Mutations in a minibinder against an archaeal PIN domain protein

The target was a PIN domain-containing protein from Archaea, possibly a single domain of it: MPVLDTVVLFGAVDPKDAAHDKSKRFLARLAEPDYYLASFALLEFDIVMKSRGFSYKQRMLQHALLAKDYPPSTVKVRALSPTVLYLSDKIEGEEGTDYFDAGVAAEAKVLDGKVVSTDKVFDKLKGLKRIW

The starting minibinder was: DEERERLMREFERESERRAMEAVEEAERDPSSEFAGEFTERDVLESVEAWVRFFFDGDDSDYRRRRR

Co-folded model of the target and the binder:
Amino acid sequence: MPVLDTVVLFGAVDPKDAAHDKSKRFLARLAEPDYYLASFALLEFDIVMKSRGFSYKQRMLQHALLAKDYPPSTVKVRALSPTVLYLSDKIEGEEGTDYFDAGVAAEAKVLDGKVVSTDKVFDKLKGLKRIW
Amino acid sequence: DEERERLMREFERESERRAMEAVEEAERDPSSEFAGEFTERDVLESVEAWVRFFFDGDDSDYRRRRR
């Protein structure tokens, strides 16, 4: 039950990224019953845009485009829960990861521990298998 | 270089086309929550922000997109 990390969203948008085509292929797999997009990845995507000067209208437009391409009827994003956040906090504090990476890892660990990402940080986290 | 410039212009053109199509489609759908929310100017400014994000910098690692 692989969980897609933020880098897959940015990779699919950036045509010069070496991971562009593979990122698009992984995003297309969200239509499969066992593939999930991390809630932390969606939030990080929005926050990164905001921190880099995208206006609220520009962010709204990007999310409208995503909603068109990946409608809720086919794209699975698991709701955040206190259990996921508890585990995320634990991973961040005990394994020293970035806030959003810990969140994605927690979302994967409540499933079967599989994360789709180019980021090798997930190779260092207990109980995770990085898929790329 | 020349390939980077070509990629940037292709990205700009395709992004504008795709976004304009989505906005126009929403205007034709009376049930769409997006209808009336976006102008052509909004599309152009959004694409410009993405071009700047991916192509205007030195070769900074954009994989740290949070910062």
């Amino acid at each position: 039950m692989p969980v897609l990390d933020t880098v897959v969203l940015f990779g699919a948008v950036d045509p010069k990224d070496a991971a562009h085509d593979k990122s698009k292929r992984f995003l297309a797999r969200l239509a499969e019953p066992d593939y999930y997009l991390a809630s932390f990845a969606l939030l990080e995507f929005d926050i990164v845009m905001k921190s880099r000067g995208f206006s609220y209208k520009q962010r709204m437009l990007q999310h409208a485009l995503l909603a068109k391409d990946y409608p809720p009827s086919t794209v699975k994003v698991r709701a955040l829960s206190p259990t996921v956040l508890y585990l995320s906090d634990k991973i961040e504090g005990e394994e020293g990861t970035d806030y959003f990476d810990a969140g994605v890892a927690a979302e994967a660990k409540v499933l079967d521990g599989k994360v789709v990402s180019t980021d090798k940080v997930f190779d260092k986290l207990k109980g995770l298998k990085r898929i790329w | 270089d020349e390939e980077r410039e070509r990629l940037m212009r292709e990205f700009e053109r395709e992004s504008e086309r795709r976004a304009m199509e989505a906005v126009e489609e929403a205007e034709r759908d009376p049930s769409s929550e997006f209808a009336g929310e976006f102008t052509e100017r909004d599309v152009l400014e959004s694409v410009e922000a993405w071009v700047r994000f991916f192509f205007d910098g030195d070769d900074s690692d954009y994989r740290r997109r949070r910062r």

All structures were computed, and whether a mutation strengthened, weakened or maintained binding was predicted computationally rather than measured.

The first variant carried E25D, and the calculation was indifferent to it. E25, in binder helix 1, had only grazed target K68, whereas the shorter aspartate lay against that lysine and formed a salt bridge. Binder F34 and Y62 also picked up contacts with target A67 and V7, respectively. These additions brought no clear advantage, so the starting design remained the template, the sequence on which further mutations were made.

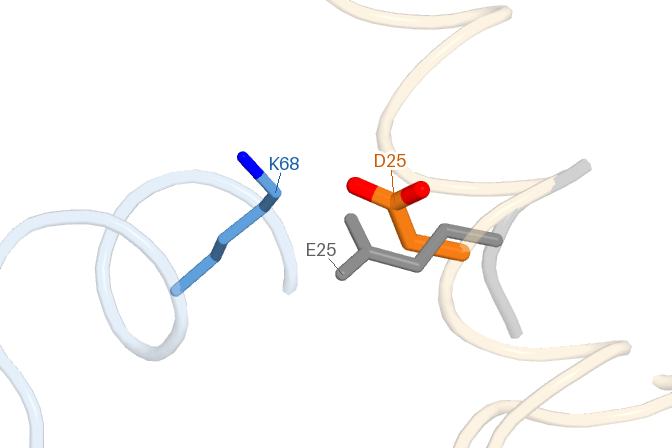
Binder E25D is shown beside target K68, with the old side chain in gray, the new one in orange and the target residue in blue. These views use one predicted model apiece and draw its polar contacts as dashes; the text goes by what most predictions agree on, which may be fewer bonds.

F38I, in the loop after helix 1, and F55M, in helix 2, were together strongly disfavored. Binder F38 had covered target M60, L61 and A64, while F55 had rested on target K16. The variant could not be placed reliably on the target. Losing an aromatic ring over the nonpolar patch was a plausible cause, but the two mutations were not separated.

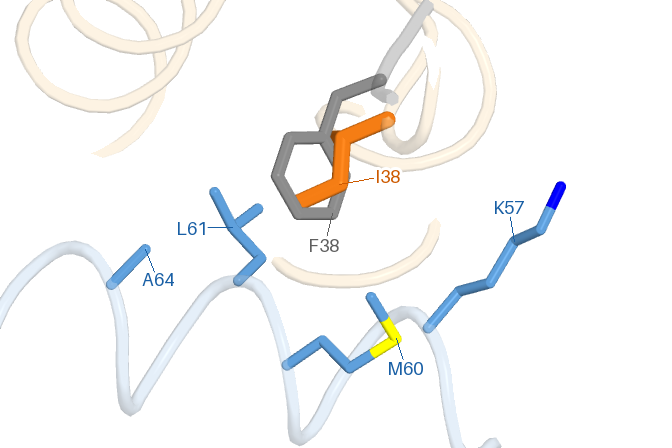
Binder F38I is shown with target K57, M60, L61 and A64.

The calculation strongly disfavored the helix 1 pair R18W and V23K. Binder R18 had formed a salt bridge with target D69, and V23 had lain just within reach of target L61. No dependable model of the complex emerged. Tryptophan could not supply the positive charge for the bridge, and lysine put a charge near a nonpolar surface, so either may have contributed.

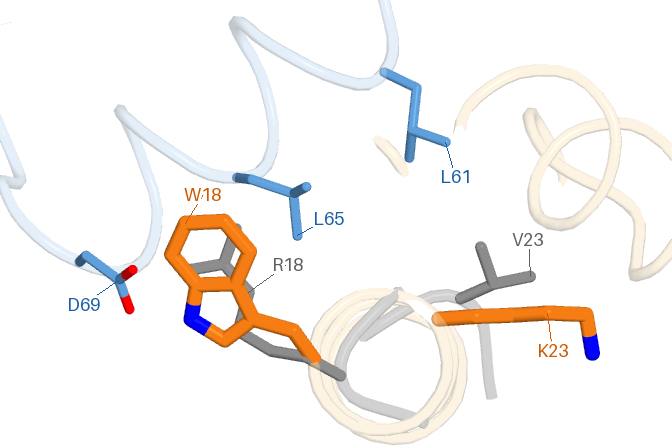
Binder R18W and V23K are shown with target L61, L65 and D69.

S46L in helix 2, combined with R64S in helix 3, was favored, and this variant became the template. Serine had touched only target Q58, while leucine extended across target F54, Q58, L61 and Q62. Binder F38 gained contact with target K57, and binder E45 lost a backbone hydrogen bond to Q58. Position 64 had no lasting contact before or after, which suggested that the added nonpolar packing at 46 was responsible, although S46L was never tried alone.

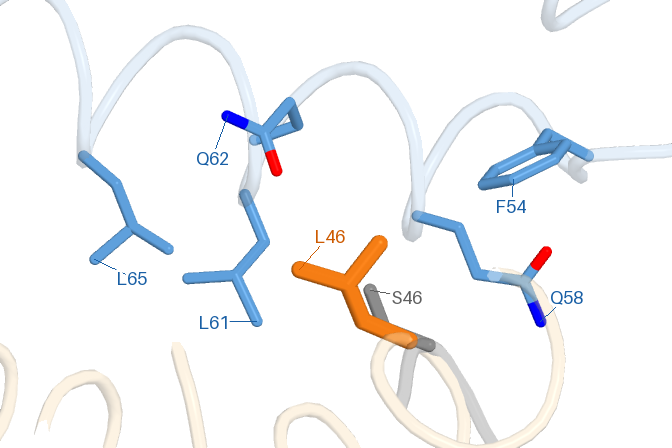
Binder S46L is shown among target F54, Q58, L61, Q62 and L65.

Two helix 3 mutations, R63I and R66E, left predicted binding about level and were not kept. Binder R63 exchanged salt bridges with target D101 and D119 for an isoleucine contact with target F10. R66 had paired with target E44 and D98, whereas glutamate sat near the similarly charged target D119. A new bridge from binder R65 to target E44 may have offset some of these losses.

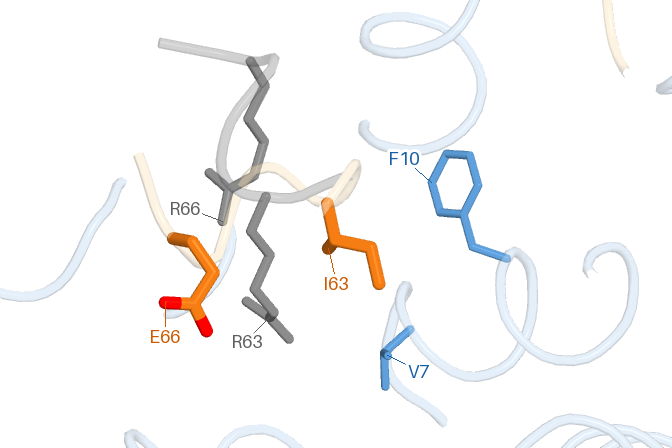
Binder R63I and R66E are shown with target V7 and F10, with the old binder superimposed on the new pose.

E25D with R63K was neither favored nor disfavored. In this template binder E25 already formed a salt bridge with target K68, and aspartate preserved it. Lysine at 63 likewise maintained the bridges to target D101 and D119. Both mutations conserved charge and partners, which probably explained the even result. The template stayed as it was.

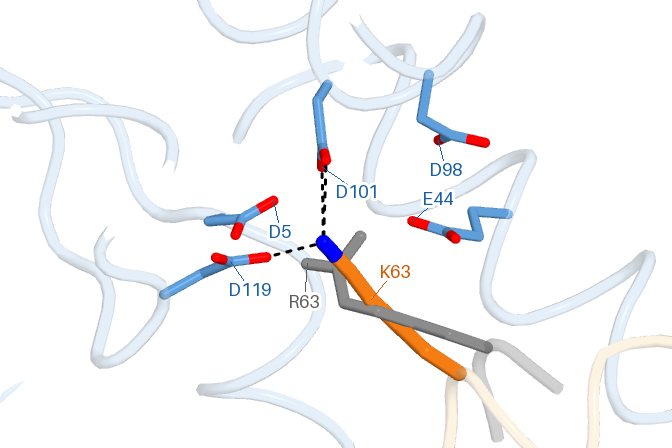
Binder R63K is shown with target D5, E44, D98, D101 and D119.

The helix 2 mutations W50V and F53V were heavily disfavored. Binder W50 had nestled among target F10, V13, F45, M49 and F54 and hydrogen-bonded to target Q62. Beside it, binder F53 had met target F10, V48, R52 and F54. With valines at both positions, no trustworthy binding arrangement was found. They were presumably too small to fill this hydrophobic site, though the share of each mutation remained unknown.

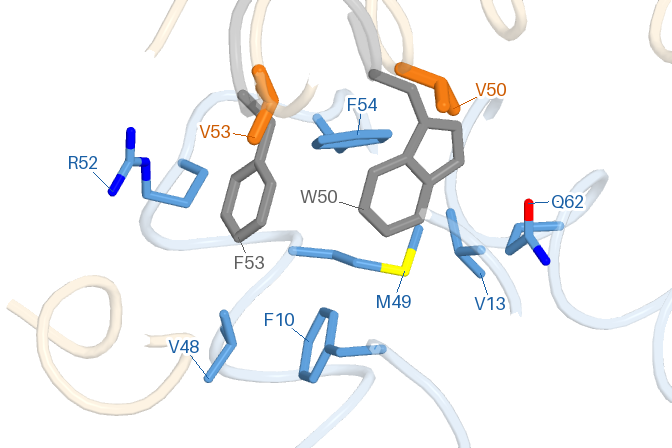
Binder W50V and F53V are shown with target F10, V13, V48, M49, R52, F54 and Q62.

On its own, F54H in binder helix 2 was strongly disfavored. The phenylalanine had lain against target V13 and D14 and made a backbone hydrogen bond to target K16; histidine retained only D14. Binder F11 also lost target V13, and binder A19 lost target L65. The more polar ring apparently covered the area around V13 poorly, and new salt bridges from binder R66 did not make up the difference.

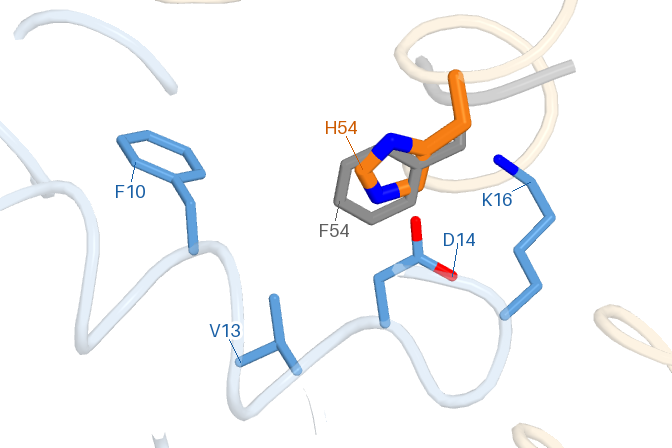
Binder F54H is shown with target F10, V13, D14 and K16.

Combining L46H with R66E made little difference to the calculation, and neither was carried forward. Histidine lost the leucine's contact with target F54 but still lay against target Q58, L61 and Q62, adding a hydrogen bond to the Q58 backbone. Reaching across this surface may therefore have mattered more than being strictly nonpolar. Glutamate at 66 gave up the arginine's salt bridges and found no regular partner.

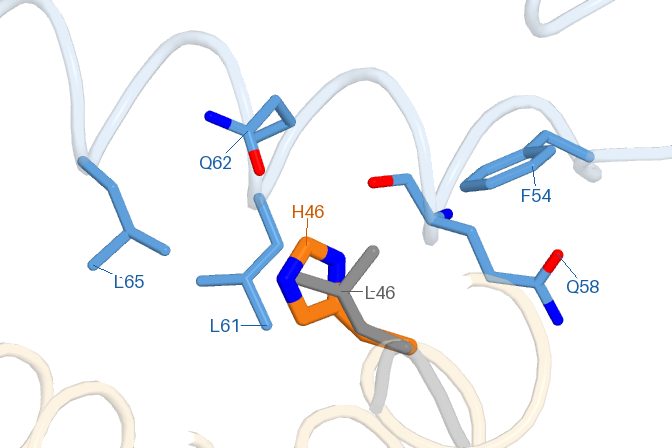
Binder L46H is shown among target F54, Q58, L61, Q62 and L65.

R66W came out even with the template and was set aside. Binder R66 had touched target E44, V48 and F100, with salt bridges to E44 and D98, while tryptophan merely leaned on E44. Those bridges seemed to contribute little overall, as often happens when charged groups can interact with water instead.

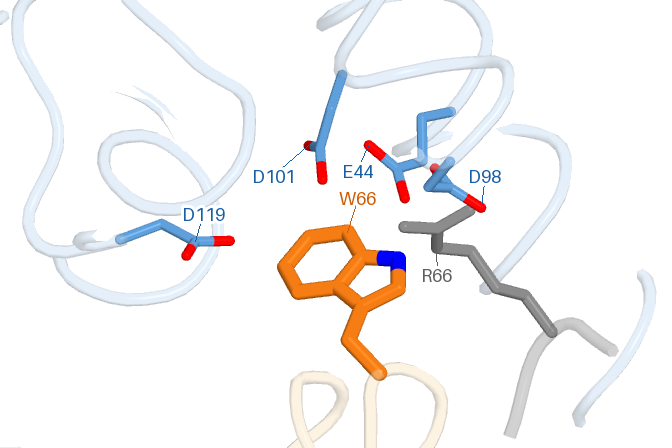
Binder R66W is shown with target E44, D98, D101 and D119, with the old binder superimposed on the new pose.

A variant with F11L in helix 1 and E45Y in helix 2 was disfavored by a wide margin. Binder F11 had sat on target V13 and P15, whereas E45 had only brushed target Q58. The modelled complex was too uncertain to reveal new contacts. F11 had more packing to lose, making it the likelier cause, but trouble from the bulky tyrosine could not be excluded.

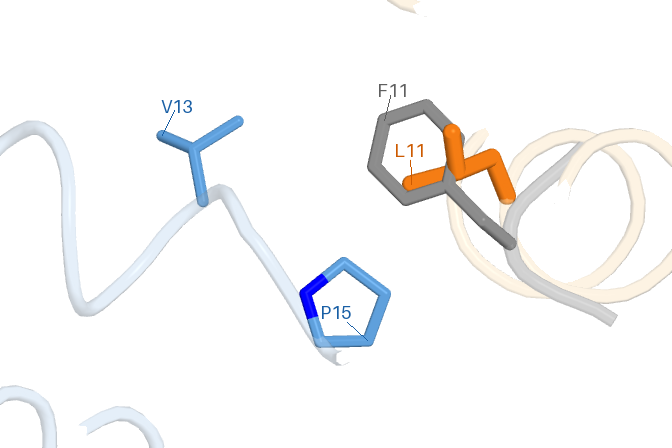
Binder F11L is shown with target V13 and P15, with the variant superimposed on the earlier design's pose.

A22F, in helix 1, was favored by the calculation and joined the template. Alanine had reached only target K68. Phenylalanine kept that contact and spread onto L61, A64 and L65 along the same target helix. As the sole mutation, it could be credited with the gain, most likely because the ring buried nonpolar surface that a methyl group had left uncovered.

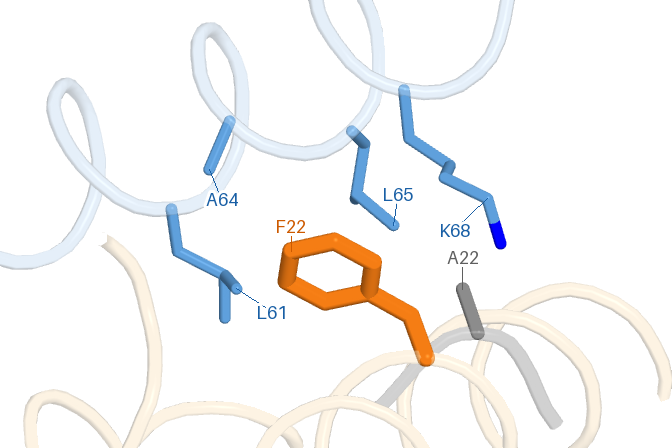
Binder A22F is shown with target L61, A64, L65 and K68.

E45A, in helix 2, was neutral in the calculation and was not adopted. The glutamate had made only marginal contact with target Q58, while alanine settled against it and formed a backbone hydrogen bond. The acidic side chain thus appeared dispensable, though this did not establish whether a large residue would fit there.

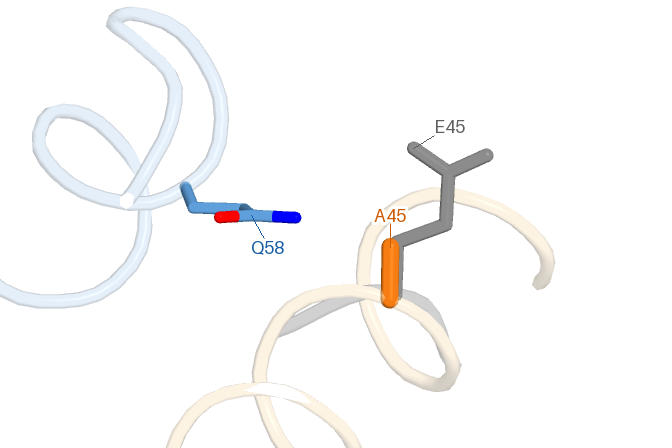
Binder E45A is shown beside target Q58.

Binder F54L and Y62R were favored as a pair, and both entered the template. Leucine preserved the packing on target V13 and D14 and the backbone hydrogen bond to target K16. In helix 3, Y62 had contacted target T6, V7, F10, E44 and V48, but arginine made no consistent contact. Binder R66 gained bridges to target D101 and D119 while losing D98. With so much packing removed, the contacts did not readily explain the gain, and neither mutation could be credited separately.

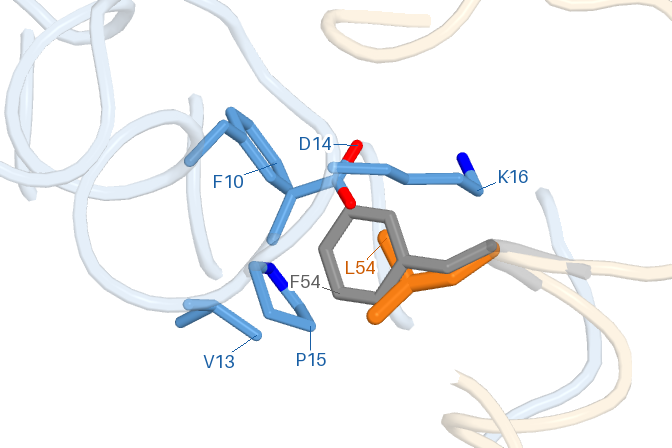
Binder F54L is shown with target F10, V13, D14, P15 and K16.

L54E, together with R67S at the binder's C-terminus, was strongly disfavored. Glutamate lost target V13 and the backbone hydrogen bond to target K16, and brought a negative charge close to target D14. Serine gave up a salt bridge with target D98, and binder R66 lost its bridge to target E44. The resemblance to F54H pointed to a need for a nonpolar residue at 54, although R67S may have added to the loss.

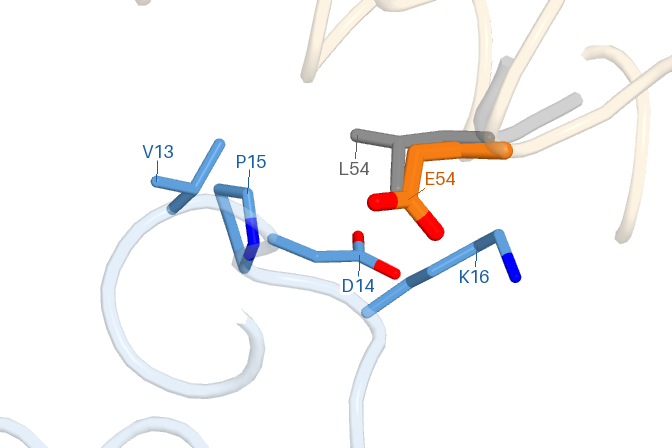
Binder L54E is shown with target V13, D14, P15 and K16.

For R4E with R66Y, the calculation showed no preference, so the template was retained. In helix 1, binder R4 had placed a positive charge beside target K16, and glutamate turned this into a salt bridge. Tyrosine at 66 abandoned target D5, E44, D101 and D119 to touch target F10 and hydrogen-bond to D14, while binder F53 lost target V48. The effects may have cancelled, or each may have been small.

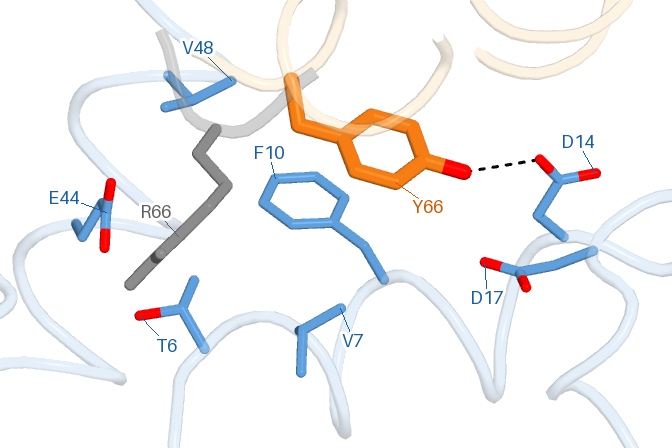
Binder R66Y is shown with target T6, V7, F10, D14, D17, E44 and V48.

Repeated alone on the current template, E25D left predicted binding essentially unchanged and was not kept. This time the shorter side chain lost the salt bridge to target K68 without finding another partner. Since forming, keeping and losing that bridge had all given similar outcomes, it was probably of little importance.

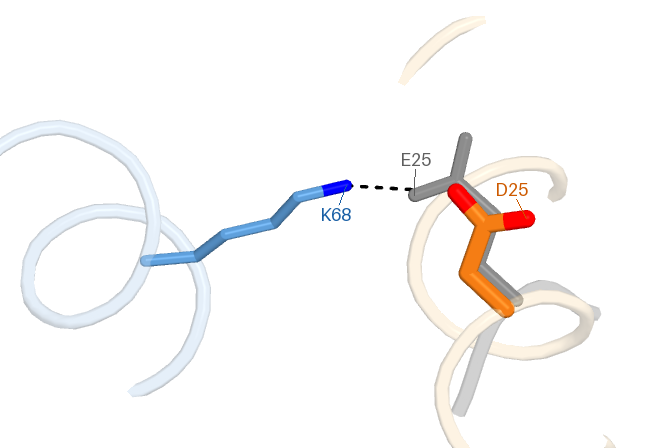
Binder E25D is shown beside target K68.

R4E paired with the loop mutation F34Y was on a par with the template. Binder E4 again formed a salt bridge with target K16, tyrosine rested on target A64 as phenylalanine had, and binder D61 gained a bridge to target R52. The additional charge pairs offered no evident benefit, perhaps because water competed for them, and neither mutation was adopted.

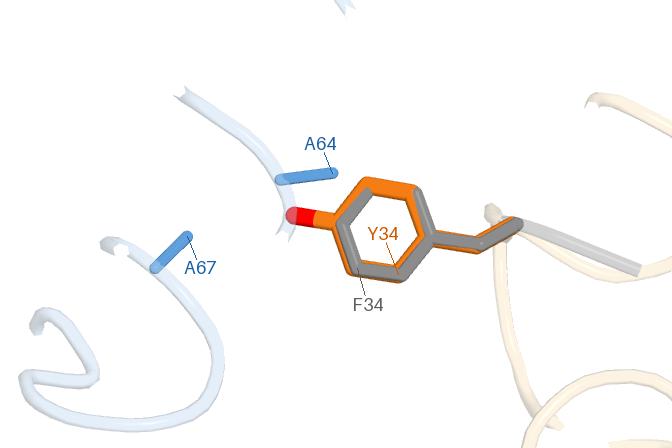
Binder F34Y is shown with target A64 and A67.

The best design overall carried A22F, S46L, F54L, Y62R and R64S. The calculation strongly favored it over the starting design, and its interface was predicted with confidence.

Its sequence was: DEERERLMREFERESERRAMEFVEEAERDPSSEFAGEFTERDVLELVEAWVRFLFDGDDSDRRSRRR

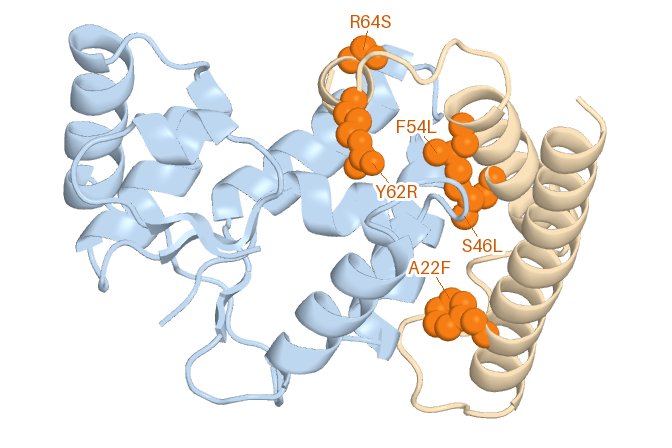
The whole final complex is shown with the target in pale blue, the binder in pale orange and the side chains that differ from the start as orange spheres.

Taken together, the predictions favored broad nonpolar coverage of this target. Binder W50 and F53 occupied the hydrophobic site around target F10, M49 and F54, while binder F22, F38 and L46 covered the helix around target L61. The clearest gain came from a large aromatic side chain at 22. Position 46 appeared to benefit from more reach than serine offered, whether from leucine or histidine. Near target V13, the favored designs kept binder F11 and a hydrophobic residue, phenylalanine or leucine, at binder position 54.

The predictions argued against histidine or glutamate at binder position 54 and against shrinking W50 and F53 together. They also supported keeping binder F11, F38, F55, V23 and R18, with its bridge to target D69, although each was changed only as part of a pair. Charge pairing at binder positions 4, 25, 63 and 66 could be altered with little calculated effect, so the results favored securing the hydrophobic contacts before adding salt bridges.